Q: The target is bacterial FAD synthase: MTIGFFDGVHIGHQALLRRLREFPHATILTFTSHPQSVLRPPAPPLLIPYELKIALLKPFADTVVIRDFTKEFASIPYDHLLDQFDISHLILGKGASFGESRKGREANVREYASKRGIEVEYCPKILFDGEPVSSSRIRKAVSEQNIPLAQQLLGRPL

The starting minibinder is: MKVYSAELNDKKFVIDKNNGYIDVEIFSYKKKKLTFYMAIQIAYSKEFKNKNIPLEQLKRLLKFDGFSDEEIEEIISLVKKALQ

Predicted complex (target, then binder):
């Protein structure tokens, strides 16, 4: 299982999602809106339409669970959120956090998982030209009209 | 494409089958306005020896989110109809 917004489904996301796909019953939890819209407004502009994001995610999982990222959702304790799923392997991006007060961070998640026989993996950030691939880097490349860089970071044409 | 739907309590369930996936959409009424609540998209493939949809995982998700047994059985019934 993995959790993320996955804006753009860029090459860093794809590396994590390929790892996820190696496991049976792969599950993605994602959201209709950027979590920053609730946590620290305003949200950045989306790199791709919602429908395209979901279409790009589908091949990497057997189940895609889509929630609206509301204040109510953001207040769910990380362990209660994880208890909603039948998890054997939890695949997350390095530095990922989720759940109430963002307490679903690596140390707490590893403790949660150890008590339940869940295997946890934090995937490293993917680098391109020595810098991390991120949705923010892609948004900057697009704003500067550096479309070749944006497409390289996305791993597909715009 | 066939769309299967039902309304129960303050919720609406919409299920369809598209391009090897079962799409389950759940809406709730807030102040008489239909509002998106959750979607679950489940791969349906015959490439494995097994056609099983993970219905037990779907039931687990719905139970934890506070859906009634009646609401869960309605959603499962619609999913089964879409698979026929």
């Amino acid at each position: 299982m993995t959790i993320g917004f996955f804006d753009g489904v860029h090459i860093g996301h794809q590396a994590l999602l390929r790892r996820l796909r190696e496991f049976p019953h792969a599950t993605i939890l994602t959201f209709t809106s950027h979590p920053q819209s609730v946590l620290r407004p305003p949200a950045p502009p989306l790199l791709i339409p919602y429908e395209l994001k979901i279409a790009l995610l589908k091949p990497f999982a057997d189940t895609v669970v889509i929630r609206d990222f509301t204040k109510e959702f953001a207040s769910i304790p990380y362990d209660h959120l994880l208890d909603q799923f039948d998890i054997s392997h939890l695949i997350l991006g390095k530095g990922a956090s989720f759940g109430e007060s963002r307490k679903g961070r690596e140390a707490n998640v590893r403790e949660y998982a150890s008590k339940r026989g869940i295997e946890v993996e934090y995937c490293p950030k993917i680098l391109f030209d020595g810098e991390p691939v991120s949705s923010s880097r892609i948004r900057k490349a697009v704003s500067e009209q550096n479309i070749p860089l944006a497409q390289q970071l996305l791993g597909r044409p715009l | 494409m066939k769309v299967y739907s039902a309304e129960l309590n303050d919720k609406k369930f919409v299920i369809d089958k598209n391009n090897g996936y079962i799409d389950v959409e759940i809406f709730s009424y807030k102040k008489k306005k239909l509002t998106f609540y959750m979607a679950i998209q489940i791969a349906y493939s015959k490439e494995f020896k097994n056609k099983n949809i993970p219905l037990e995982q779907l039931k687990r998700l719905l139970k934890f989110d506070g859906f009634s047994d009646e609401e869960i059985e309605e959603i499962i019934s619609l999913v089964k109809k879409a698979l026929q």

A: All structures and outcomes here are computed predictions, not measurements.

Q: The first round is Q57S, in the binder's first helix, where Q57 only grazes target T27, T63 and F85. In which direction does it push binding?

A: Upward, by prediction, so it becomes the template, the best design so far. S57 merely brushes target D86, and binder D23 loses its salt bridge to target K58, so the contacts don't explain the gain.

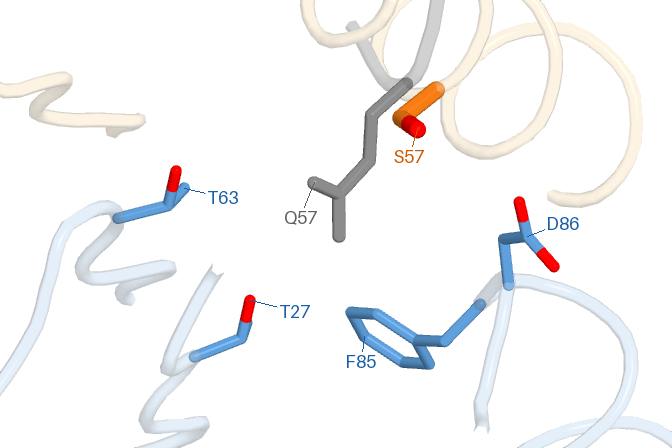
Q57S beside target T27, T63, F85 and D86, with the old side chain gray, the new one orange and target residues blue. Here and below, any dashes link polar atoms that lie close in one sampled model; only those that persist from model to model count as bonds in the text.

Q: In that helix, R60 hydrogen-bonds to the backbone of target D83 and rests against Q84, F85 and D86. Is the R60E variant stronger or weaker than the template?

A: Far weaker, as modelled. E60 makes no lasting contact, and binder I40 and L61 lose packing against target V65 and Q84, respectively. Target D83 and D86 probably repel the glutamate.

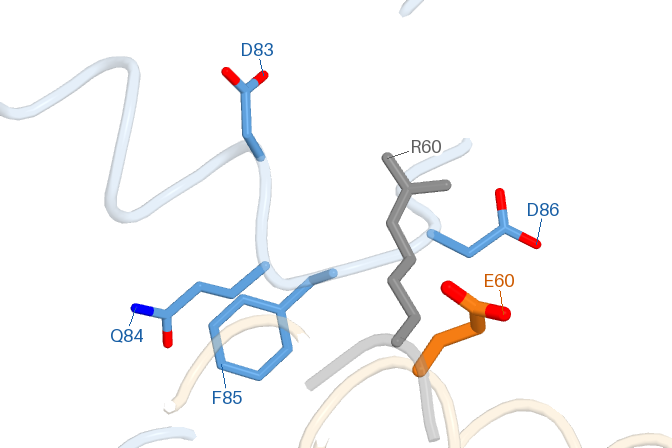
R60E beside target D83, Q84, F85 and D86.

Q: In the binder's fourth strand, A39 pairs backbones with target I66 and packs against it. Is A39M predicted to bind more strongly?

A: Yes, it appears to, and it joins the template. M39 keeps both contacts, while binder Y37 gains a hydrogen bond to target R67 and binder M38 meets target V65, though some other contacts lapse. A longer side chain may help seat the strand.

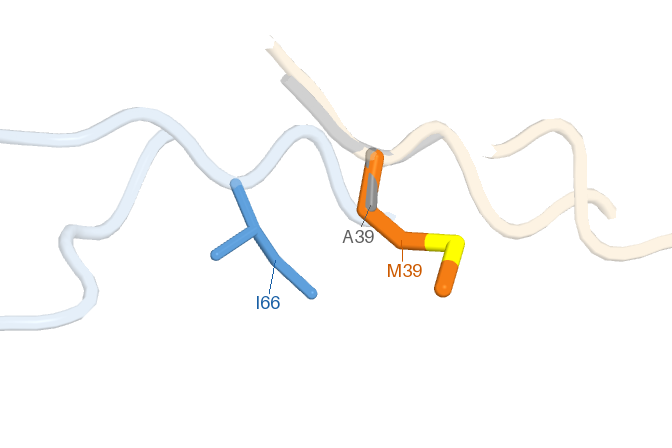
A39M beside target I66.

Q: On that strand, F36 lies against target T32, R67 and D68, while binder R60 still holds target D83 through D86. Does F36W+R60S weaken binding?

A: Yes, predicted binding falls sharply. W36 keeps those neighbors and adds target I66, but S60 only skims target Q84. Losing arginine's reach is a plausible cause, though neither mutation is tested alone.

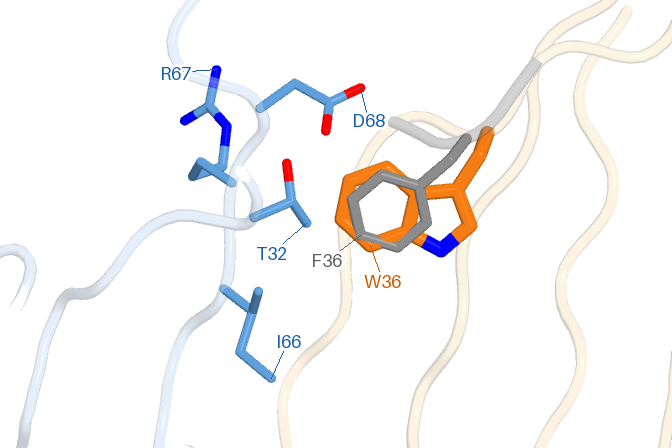
F36W beside target T32, I66, R67 and D68.

Q: Strand residue Q41 pairs backbones with target V64 and touches K58 and I66; binder S57 brushes target D86. Which way does Q41H+S57Y push binding?

A: Downward, in the prediction. H41 keeps target K58 and V64 but drops I66, while Y57 hydrogen-bonds to target T27 and covers T63, F85 and D86. Binder Y21 loses its hold on target K58, and binder Y37 its bond to target R67. Those losses may outweigh the helix's new contacts.

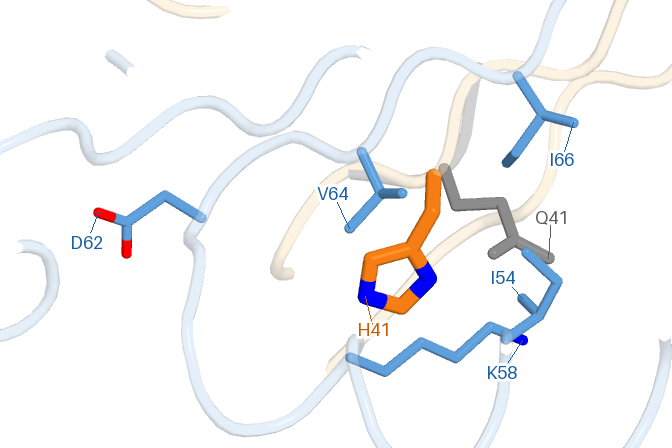
Q41H beside target I54, K58, D62, V64 and I66.

Q: Binder F36 sits against target T32, R67 and D68, and helix residue D65 forms a salt bridge with that same R67. Is F36R+D65N stronger or weaker than the template?

A: It is predicted to be much weaker. R36 hardly reaches target D68, and N65 hydrogen-bonds to target R67 and Q84. Aromatic packing and a charge pair disappear together, and either loss could matter.

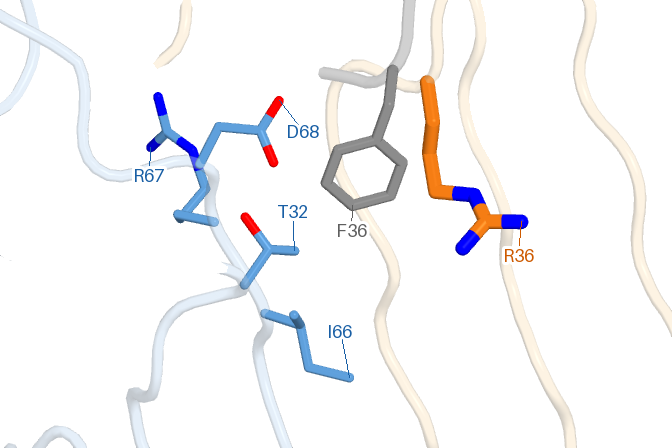
F36R beside target T32, I66, R67 and D68.

Q: Binder M39 pairs with target I66, and binder R60 lies along target D83 through D86. Is M39I+R60E predicted to bind more strongly?

A: No, it appears to bind far more weakly. The binder cannot be placed reliably, so there are no new contacts to read. R60E is already damaging alone and could account for this, leaving isoleucine's effect unknown.

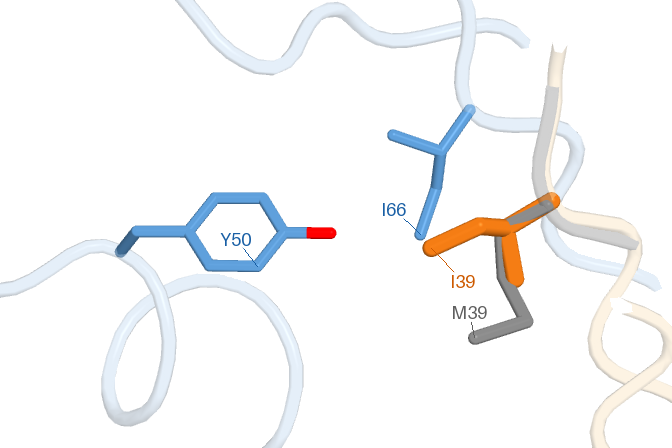
M39I beside target Y50 and I66.

Q: Does M39K, replacing the same methionine against target I66, weaken binding?

A: No, predicted binding looks unaffected, and the template keeps M39. K39 preserves the backbone bond and packing, and binder F36 also reaches target I66. Lysine's long hydrocarbon stem probably stands in for methionine.

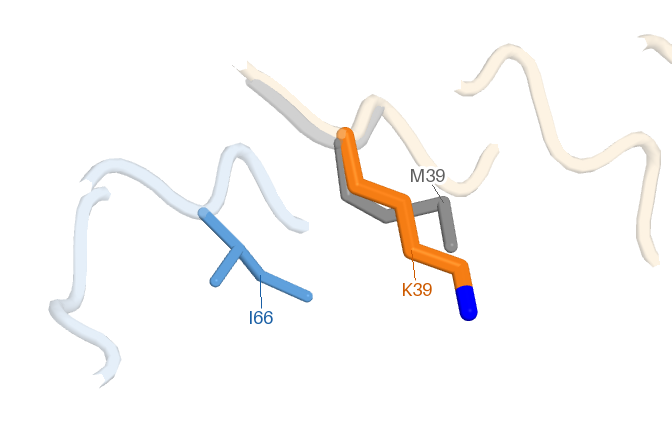
M39K beside target I66.

Q: M39K+Q41Y changes that methionine along with the glutamine touching target K58, V64 and I66. In which direction does binding move?

A: Upward, as computed, and both mutations enter the template. Y41 keeps the backbone bond to target V64 and packs against I54, K58, V64 and I66; K39 retains only its backbone bond. Since M39K alone is neutral, tyrosine likely supplies the gain, its broad ring covering this largely nonpolar patch better than glutamine or histidine.

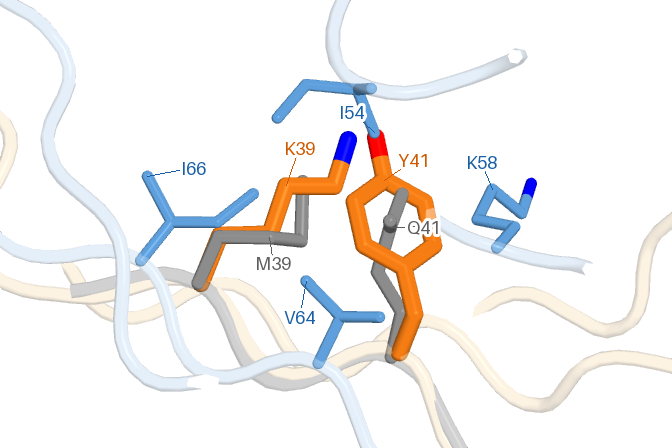
M39K+Q41Y beside target I54, K58, V64 and I66.

Q: Binder F36 now touches target T32 and D68. Binder R60 bonds to the backbones of target D83 and F85 and packs along Q84 through D86. Is F36D+R60Q stronger or weaker?

A: Weaker, by prediction. D36 forms a salt bridge with target R67, and Q60 keeps both hydrogen bonds, but neither retains its predecessor's packing. This suggests that polar contacts alone don't replace the surface those larger side chains cover.

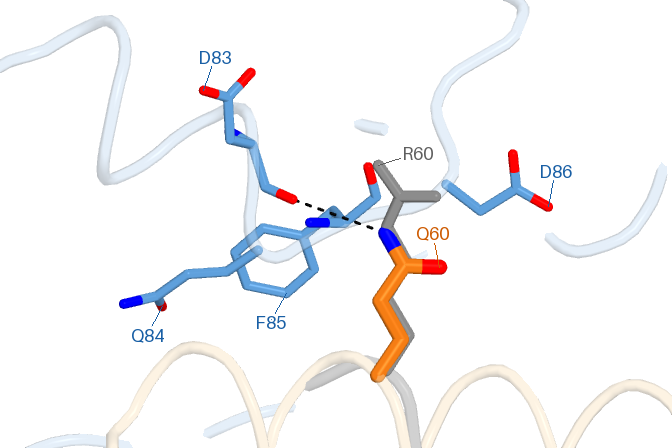
R60Q beside target D83, Q84, F85 and D86.

Q: Helix residue L61 nestles against target V65 and F85. Is L61S predicted to bind more strongly?

A: No, it appears far weaker. S61 just grazes target Q84, and binder R60 loses its packing despite gaining a salt bridge to target D86. Leucine probably anchors the helix on a hydrophobic patch that serine is too small and polar to fill.

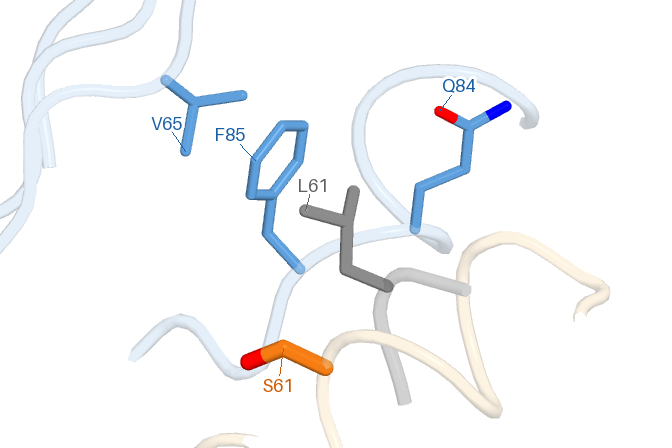
L61S beside target V65, Q84 and F85.

Q: Strand residue A43 touches target D62 and pairs with its backbone. Does A43L weaken binding?

A: No, modelled binding looks unchanged, so the template stays. L43 makes the same contacts, and binder K39 regains packing against target I66. The backbone bond may be what counts here, and extra bulk adds nothing to it.

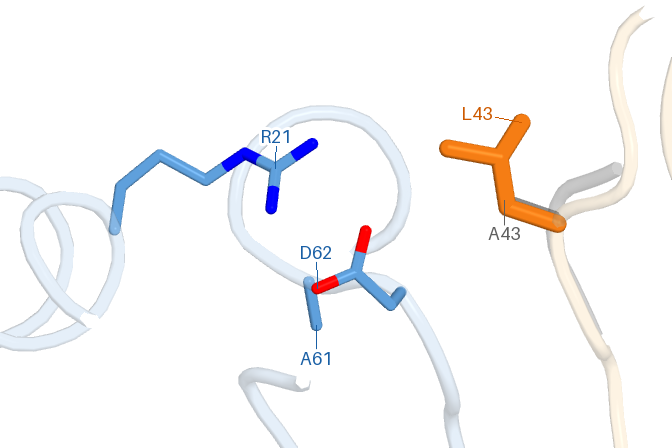
A43L beside target R21, A61 and D62.

Q: A43G+F64T changes that alanine by target D62 and a helix phenylalanine lying against target D83 and Q84. Which way does it push binding?

A: Upward, in the prediction, and both carry forward. G43 keeps the backbone bond, and T64 keeps both neighbors. Binder F36 reaches target I66, while binder Y37 and K49 gain hydrogen bonds to target R67 and the R21 backbone, respectively. Threonine may suit its polar surroundings, or glycine may let the following loop settle; the credit can't be divided.

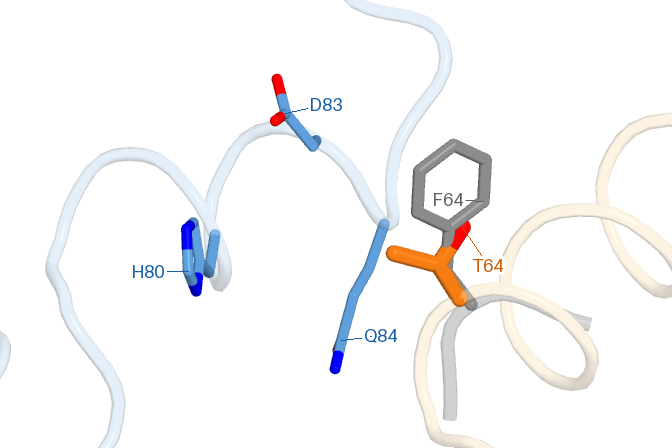
F64T beside target H80, D83 and Q84.

Q: Binder D65 has a salt bridge to target R67 and a hydrogen bond to Q84. Is D65E stronger or weaker than the template?

A: Weaker, as computed. E65 keeps both and adds packing against target Q84, but binder Y37, M38 and L61 each lose a contact, with target R67, V65 and Q84 respectively. The charge is unchanged, so the extra length probably nudges its neighbors out of place.

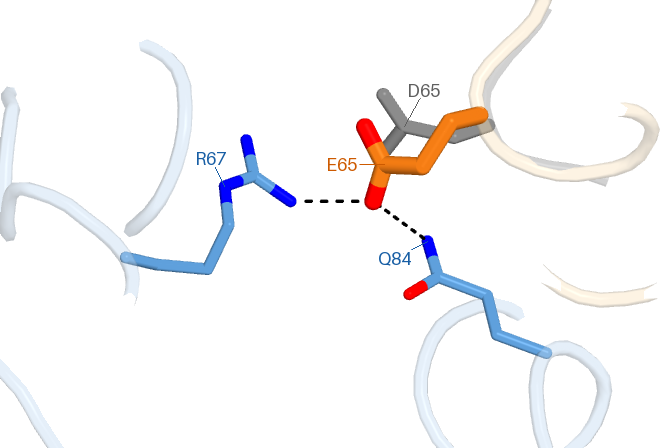
D65E beside target R67 and Q84.

Q: Strand residue Y37 hydrogen-bonds to target R67, and binder T64 rests against target D83 and Q84. Is Y37H+T64N predicted to bind more strongly?

A: No, it appears weaker. H37 only skims target I66, R67 and D68. N64 touches target Q84 and bonds to the D83 backbone, while binder R60 loses its own bond there, and both R60 and L61 shed some packing. Histidine's shorter reach or competition from asparagine could be responsible.

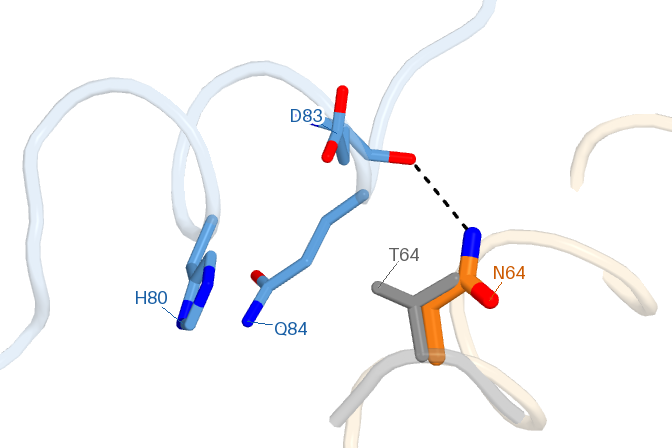
T64N beside target H80, D83 and Q84.

Q: On the strand, I40 contacts target V65, and G43 pairs with target D62. Does I40V+G43R weaken binding?

A: No, predicted binding is about level, and the template stands. V40 still meets target V65. R43 keeps the pairing, adding packing and a salt bridge with target D62 and bonds to the K58 and A61 backbones. However, binder K49 loses bonds to target R21 and E22, and binder M38 leaves target V65, so gains and losses may cancel.

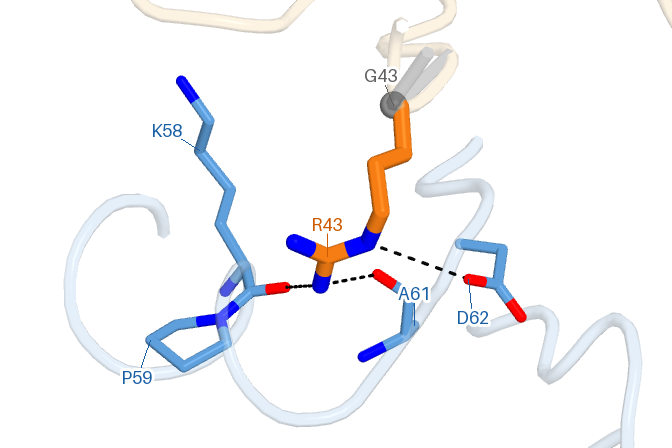
G43R beside target K58, P59, A61 and D62.

Q: Which design is best overall?

A: The one carrying M39K+Q41Y+A43G+S57 in place of Q57+F64T, that is, the template left by the A43G+F64T round. It is predicted to bind far more strongly than the start, with a confidently modelled interface: MKVYSAELNDKKFVIDKNNGYIDVEIFSYKKKKLTFYMKIYIGYSKEFKNKNIPLESLKRLLKTDGFSDEEIEEIISLVKKALQ

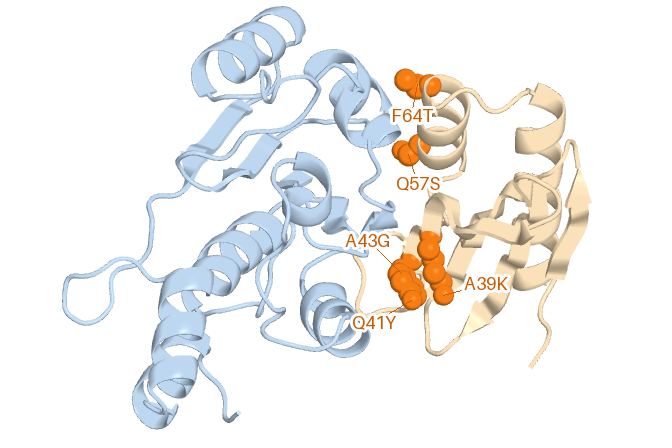
The final complex, with the target pale blue, the binder pale orange and side chains that differ from the start as orange spheres.

Q: What does this target want from a binder?

A: The predictions favor a strand whose positions 39, 41 and 43 pair with the backbones of target I66, V64 and D62. Tyrosine suits 41, methionine or lysine suits 39, and 43 tolerates very different sizes. Aromatic F36 and Y37 seem worth keeping, though neither is changed alone.

On the binder's helix, they favor arginine at 60 along target D83 through D86, hydrophobic leucine at 61 against target V65 and F85, and short, acidic aspartate at 65 facing target R67. Small serine suits 57, and threonine at 64 does well alongside glycine at 43. They argue against an acid at 60, a small polar residue at 61, a longer acid at 65, and new contacts that come at the expense of existing ones.